# Side-chain requirements of a minibinder against pyrrolidone-carboxylate peptidase

A protein surface that mixes charged and nonpolar groups poses a chemical problem: a binder must cover the nonpolar patches while compensating the polar groups that it separates from water. The site studied here, on pyrrolidone-carboxylate peptidase from Lysinibacillus sphaericus, was of this kind, with aliphatic side chains on strands and both acidic and basic residues on loops.

Target sequence: MTKILLTGFEPFLDYKLNPTMQIVENLDGEKIENYHIIGRILSVDFQQSAEQLKRHIEEIEPQIIISLGLAGGRFKITPERIAINIKDGEPDNNGYSPVDESIQEEGADAYLTNLPIRHMINRLQEEGYPAEISNTAGTYLCNNIMYEGLVYAQQHEGVRAGFIHIPASFELAIQHGKIPGWHIRDLIAAVKLCIEETVRAGNH

Starting sequence of the 84-residue minibinder: VLEQIIALLEDLMRKRDALNAQGPDDPEVPEEPLRVVVDIERRLGALRREALAQGIDLSKHVAFPRGSGTPASQVAYARELLAQ

Predicted structure:
């Protein structure tokens, strides 16, 4: 059984929920064709999340790595094209606030996802879900995790990796008051479609 | 400082549009747009810190840092602040 590592994040800041956690927990253990989804939740911490990802990859040896992150200001599902070798942002949950630091000191400046992101957005749009390709994953935890997953993919032939930013769930949108929201069932369905497109591309 | 942030974000949107115009069968993304994206993000980080030093905390708006917004939403908010 070929393995998919699907990651999400713990709740961040004042939020009590993270929709990526709910999506990952719902899809964990599901089968799509010859693939098996293994869900894992990462800490909101630059060092811990990168270490957790590496340990999960070593344990699982996945053929596909899809990481999810919340982008509360977006109303579309946005697969990310590019991860960049930069850490720069506000303090994480441990108070670490990087300023223009490299993720890997001698690593490439950027990596492109090898997920089928164009096919993902086409399928999502056919099913009536708002979607577009993003070229700006930022310089914080989401970009950091995407970069680390792509480092592994560069070193292991046949492994595909990438990142999908999702909008907020209705529960978060209500708590925040000024962001768009989706029903959690629609977020789960949209992510599952992205996984299906990735499996389809691998089985060609 | 806000004007410089807006200029970089508009440049990033132009690079995004060029990348998104390529079809799914394109063999490679040109290196020049990738290098420019990296440079823009590095410079945006520095400018956001400069803005904070001037009392402008962009991180309080959902359009800014941590990848929560889009370049278009960031431009809209930065222009709103400039109009004050």

All structures were predicted, and every binding outcome was computed from them rather than measured. Each variant was made from, and compared with, the current lead, initially the starting design. Mutations always refer to the binder.

## The binder's long loop and first helix

The sequence containing G67V was predicted to bind the target more loosely. In the binder's long loop, G67 had formed a backbone hydrogen bond to target R74, whereas valine lost this bond and lay against target A71. Glycine permits backbone conformations that a β-branched residue disfavors, which may explain the loss. Glycine was retained.

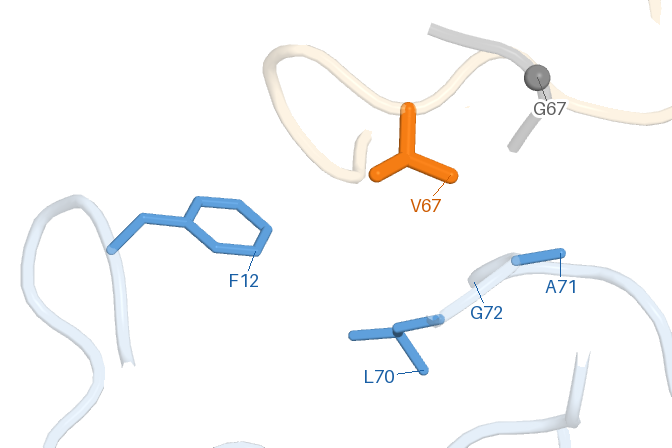
G67V near target F12, L70, A71 and G72, with the old binder laid onto the new pose, the old residue in gray, the new in orange and the target's residues in blue. Throughout, dashed lines are the polar contacts of just the one model drawn; some don't hold up in repeat predictions, and the text doesn't count them.

With R16M, Q22A and R66D together, predicted binding stayed about level. Binder M16 rested on target N135 as arginine had, and A22 acquired a backbone hydrogen bond to target R118. Position 66 gave up target F12 and E90, kept Y140, and hydrogen-bonded to the backbone of target L141 and C142. The individual effects could not be separated, and the lead was unchanged.

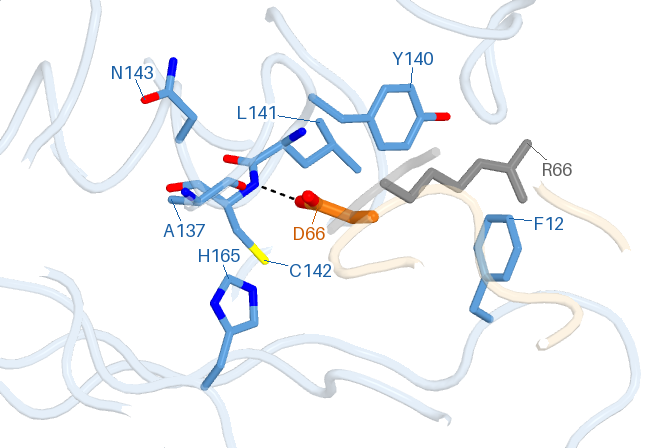
R66D beside target F12, Y140, L141 and C142.

For the combination of L12F, N20E and S73Q, modelled binding improved. In the first helix, binder F12 took over leucine's contact with target T136. Binder E20 kept a hydrogen bond to target N135, lost a backbone bond to R118, and replaced a hydrogen bond to R81 with a salt bridge. In the third helix, binder Q73 reached the backbone of target G73, where serine had made no persistent contact. Charge pairing and longer reach were both plausible contributors, although neither was isolated. All three mutations entered the lead.

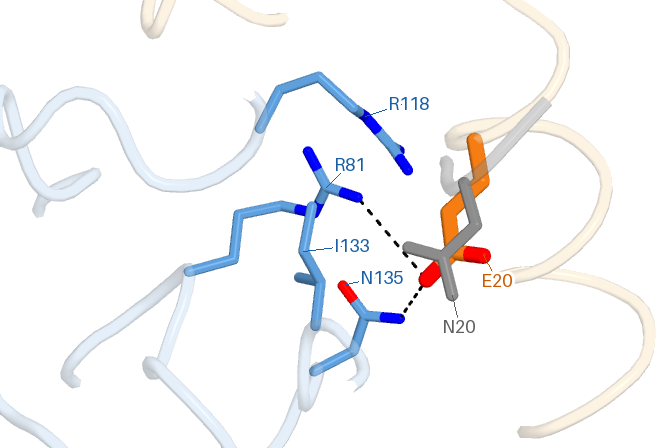
N20E among target R81, R118, I133 and N135.

The complex formed by the F12H variant was predicted to be about as tight as that of the current lead. Histidine preserved the contact with target T136 and added a hydrogen bond to the backbone of target N135, while binder E20 lost its bond to N135 and paired with target R118. Either ring seemed acceptable, and phenylalanine stayed.

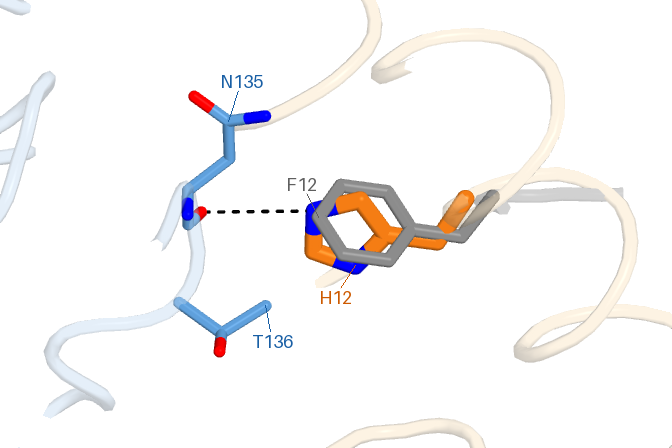
F12H beside target N135 and T136.

R16M, evaluated alone, gave a predicted gain and was carried forward. Both side chains lay against target N135, but with methionine, binder E20 exchanged its hydrogen bond to N135 for a salt bridge to target R118, and contacts in the long loop shifted. Removing a positive charge near target R81 may have relieved repulsion. The earlier variant containing R16M had shown no benefit, but both its accompanying mutations and its parent sequence differed.

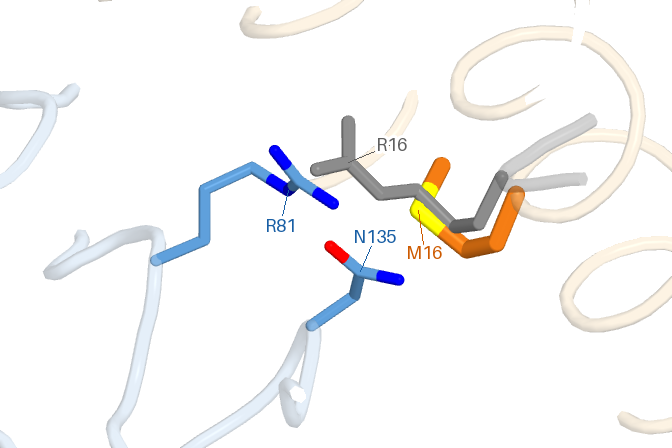
R16M near target R81 and N135.

## The second helix and the target loops around D88 and T136

In the models, R49A appeared to compromise binding. Binder R49 had formed a salt bridge with target D88 and leaned on target V99, whereas alanine made no lasting contact. Arginine offers both a charged tip and an aliphatic stem, and losing the contacts of both probably accounted for the result. The lead kept R49.

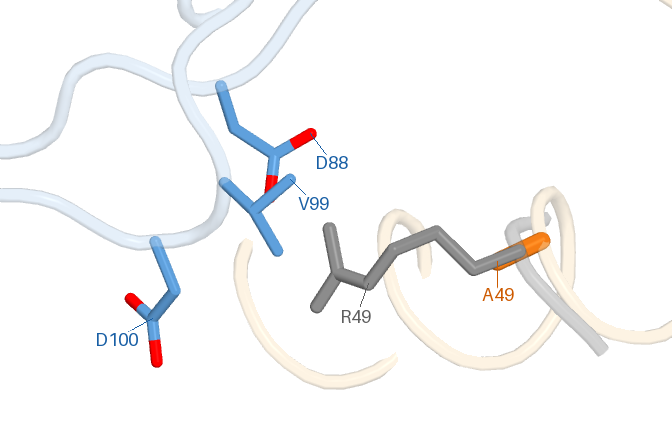
R49A opposite target D88, V99 and D100.

The sequence carrying G45Y bound more loosely in the prediction. Binder G45 had only grazed target D88, while tyrosine pressed against target D88 and T139 and hydrogen-bonded to the latter. Elsewhere, binder L34 lost target I82, and E20 lost its salt bridge to target R118. The ring may have made its local contacts by displacing the helix, and it was not kept.

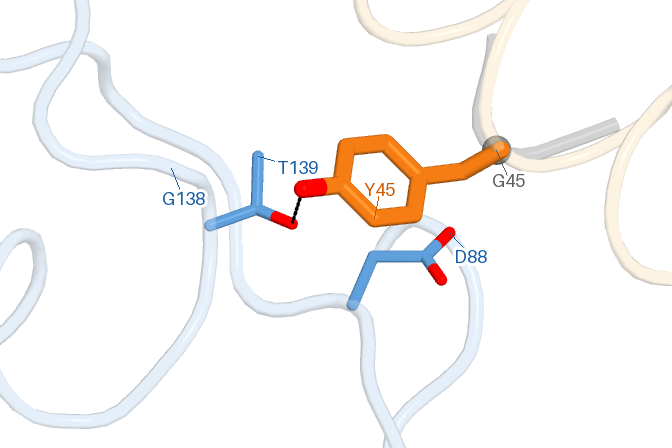
G45Y beside target D88, G138 and T139.

With I40F, predicted binding went up, and the variant became the current lead. Isoleucine had made no consistent target contact, and phenylalanine only brushed target T136. Farther away, binder R48 gained a salt bridge to target E90 and V62 met target I179, while other loop contacts disappeared. An indirect effect on the binder's packing was possible, but the local contacts did not explain the gain.

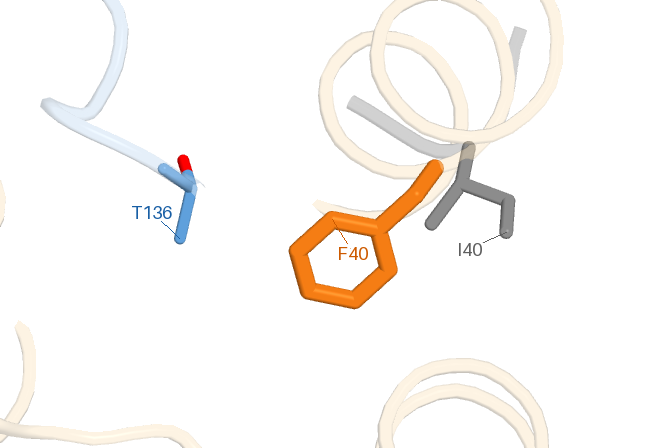
I40F near target T136.

## Contacts around target R81 and D88

When L19Q, P27I and R49W were introduced together, computed binding held. Binder position 19 lost its contact with target R81, and position 27 its marginal contact with target L112. Tryptophan replaced the salt bridge to target D88 with a hydrogen bond and lay across target D88, G89 and V99. Set beside R49A, this suggested that reaching D88 and V99 mattered more than the charge itself, although the other mutations left this uncertain. None was adopted.

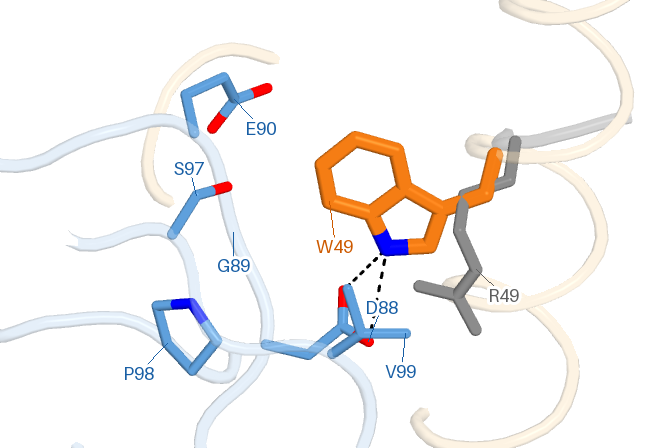
R49W with target D88, G89, E90 and V99.

The complex with L19Q alone was modelled to be about as tight as that of the current lead. Glutamine barely reached target R81, on which leucine had rested, while binder G23 and D25 made new contacts along target P116, I117 and R118. These may have compensated, and L19 remained in the lead.

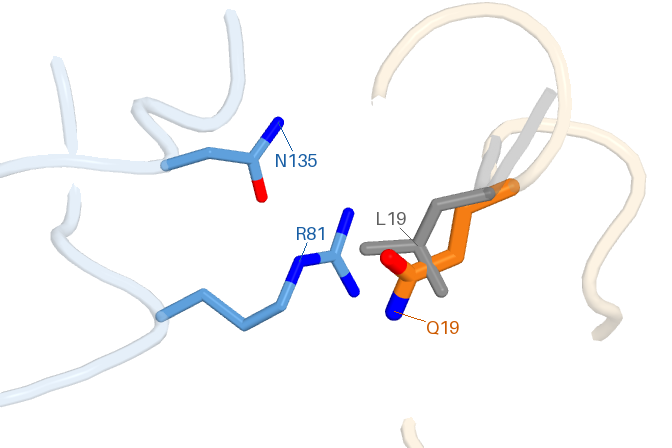
L19Q near target R81 and N135.

## The long loop and the start of the third helix

V62A was assessed as neutral for predicted binding. Valine had contacted target G72, G73 and I179, whereas alanine only skimmed G73, H176 and I179. The valine's packing therefore seemed to contribute little, although it stayed in the lead.

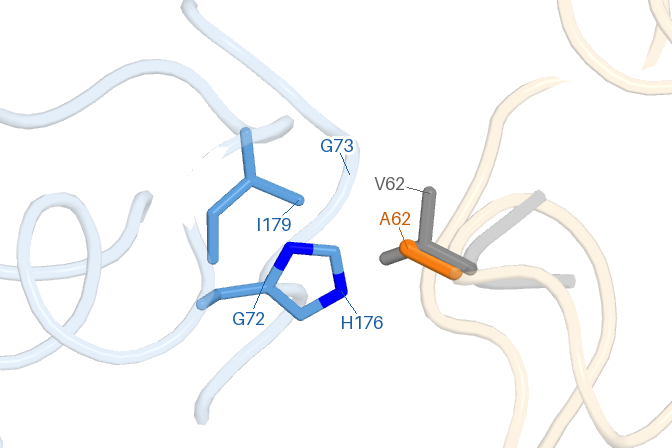
V62A beside target G72, G73, H176 and I179.

According to the calculations, P65K appeared to strengthen binding. Proline had scarcely touched target E90, while lysine formed a salt bridge with target D14. The neighboring binder R66 also paired with D14, met target F12 and made a backbone hydrogen bond to target E90. The benefit could have come from complementary charge, from releasing proline's constraint on the loop, or from both. K65 was carried forward.

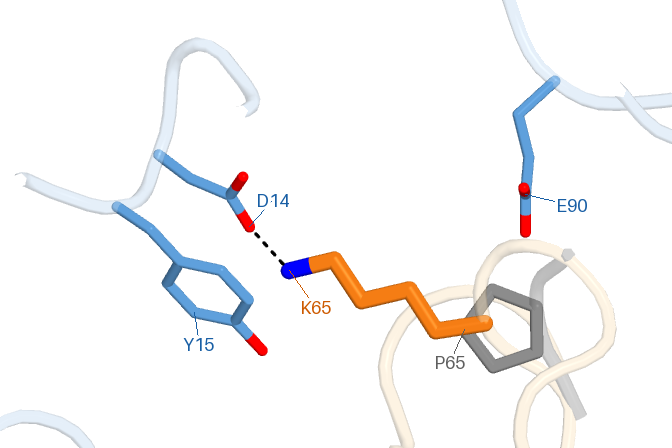
P65K with target D14, Y15 and E90.

The sequence containing S68E was predicted to bind with essentially unchanged tightness. Glutamate preserved serine's contact with target A71 and the backbone bond to target R74, and added hydrogen bonds to target Y15 and the backbone of G72. The cost of desolvating a carboxylate may have offset these bonds, as may the lost salt bridge between binder D25 and target R81. Serine was retained.

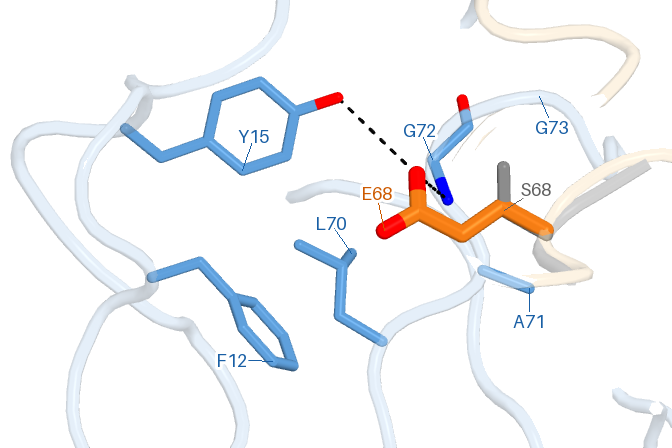
S68E among target Y15, A71, G72 and G73.

For P71Q, modelled binding stayed where it was. Both residues, at the start of the third helix, made only glancing contact with target T136, so the amide apparently found no useful partner. The mutation was not adopted.

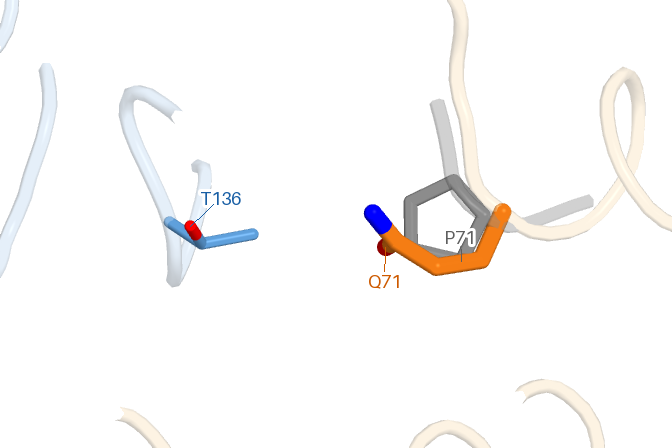
P71Q near target T136.

## The target's strands and flanking loops

In the case of L34F, predicted binding held. Phenylalanine occupied the same patch as leucine, formed by target I82, A110 and L112. Either hydrophobic side chain seemed to suit this nonpolar surface, but the larger one brought no net advantage, and the lead kept L34.

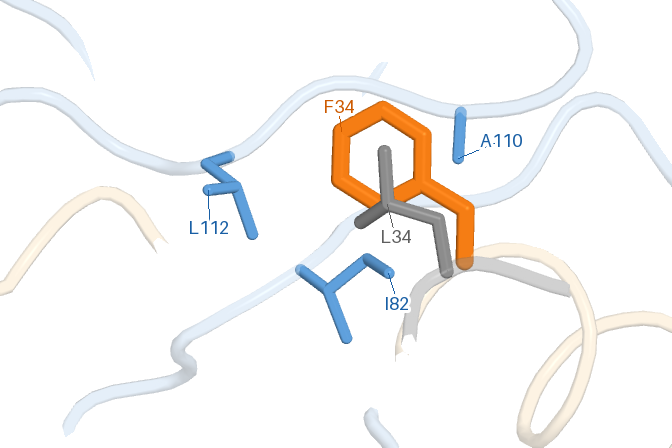
L34F against target I82, A110 and L112.

The R66N variant was expected, from its modelled complex, to bind about as tightly as the current lead. Asparagine kept the contact with target Y140 but gave up those with target F12, D14 and E90. The lost salt bridge may have been dispensable because binder K65 also engaged D14. The result agreed with the earlier tolerance of R66D in combination, and arginine stayed.

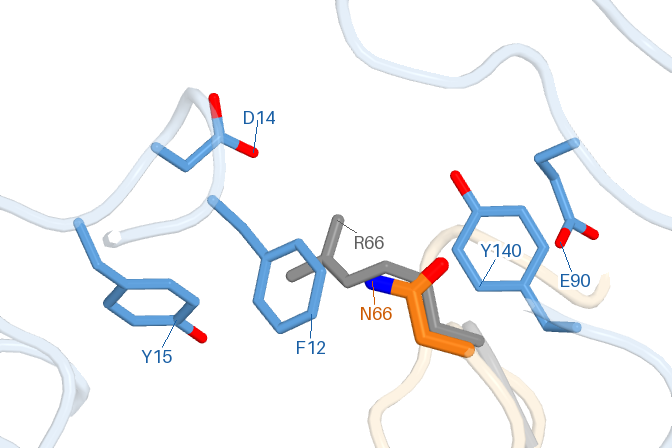
R66N with target F12, D14, E90 and Y140.

Evaluation of S68G returned a neutral prediction. Glycine lost serine's packing against target A71 and the backbone bond to R74, retaining only slight contact with that target loop. Since neither glutamate nor glycine changed the outcome, binder position 68 appeared permissive. The lead was unchanged.

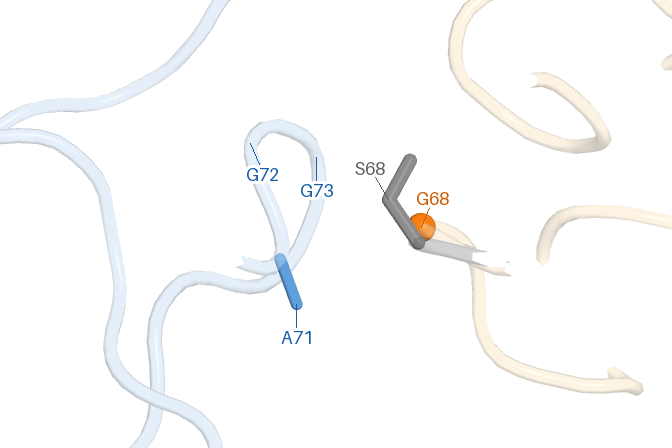
S68G beside target A71, G72 and G73.

In the predictions, P33M appeared to enhance binding, and it entered the lead. Proline, in the binder's second helix, had made no sustained target contact, whereas methionine lay against target R81. Binder D25 lost its salt bridge to that arginine, and V29 lost target L112. A flexible nonpolar side chain can cover the stem of an arginine, and replacing proline may also have favored the helix.

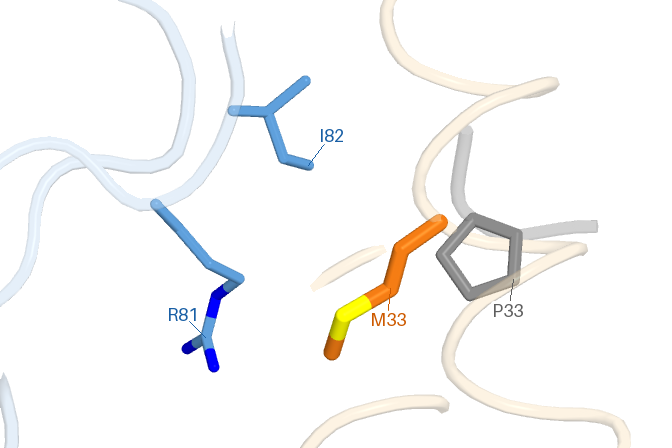
P33M near target R81 and I82.

The sequence containing V38I bound with about the same computed tightness. Isoleucine kept valine's contacts with target I84 and D109 and extended to A110, while binder R66 replaced R48 as the salt-bridge partner of target E90. The extra carbon seemed to be accommodated without benefit, and valine was retained.

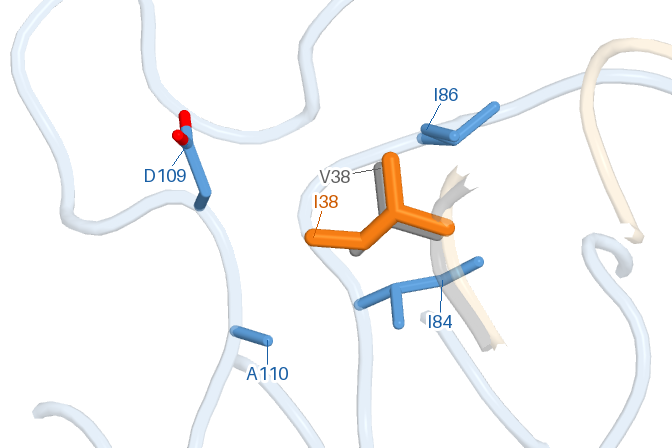
V38I with target I84, I86, D109 and A110.

## The interface as a whole

The best design was the lead established by P33M, which carried L12F, R16M, N20E, P33M, I40F, P65K and S73Q. It ranked far above the starting design in predicted binding, and its interface was modelled with confidence.

Final sequence: VLEQIIALLEDFMRKMDALEAQGPDDPEVPEEMLRVVVDFERRLGALRREALAQGIDLSKHVAFKRGSGTPAQQVAYARELLAQ

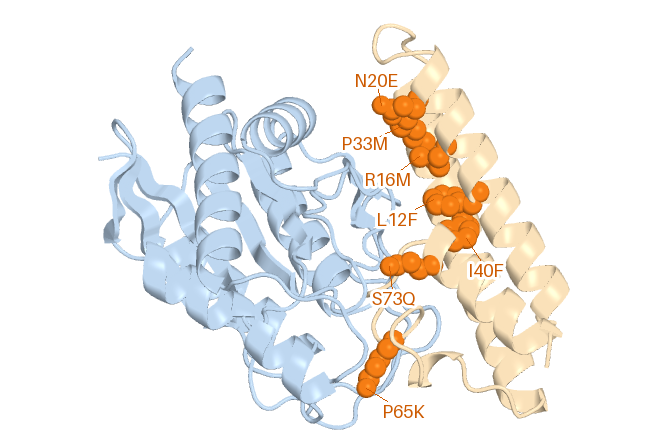
The whole final complex, with the target in pale blue, the binder in pale orange and the side chains that differ from the start as orange spheres.

The predictions favored a binder whose second helix laid nonpolar side chains (L34, V37 and V38) over target I82, I84, A110 and L112, with complementary charges around them. Binder E20 faced target R81 and R118, while binder R42, R48, R49 and K65 paired with target D100, E90, D88 and D14, respectively. Of these charged positions, single mutations supported lysine at 65 and a long side chain at 49, where tryptophan also seemed able to engage D88 and V99. Near target R81 and N135, methionine was preferred to arginine at binder position 16 and to proline at 33. Phenylalanine was favored at 40 for reasons that remained unclear, and binder F12, E20 and Q73 were supported only as a group.

The predictions argued against valine in place of binder G67, a bulky ring in place of G45, and truncation of R49. Larger hydrophobic residues at 34 and 38 offered no advantage, nor did the substitutions tried at 19, 62, 66, 68 and 71. Additional contacts were thus an unreliable guide by themselves, and the models tended to favor side chains that matched the local charge and fitted the available space.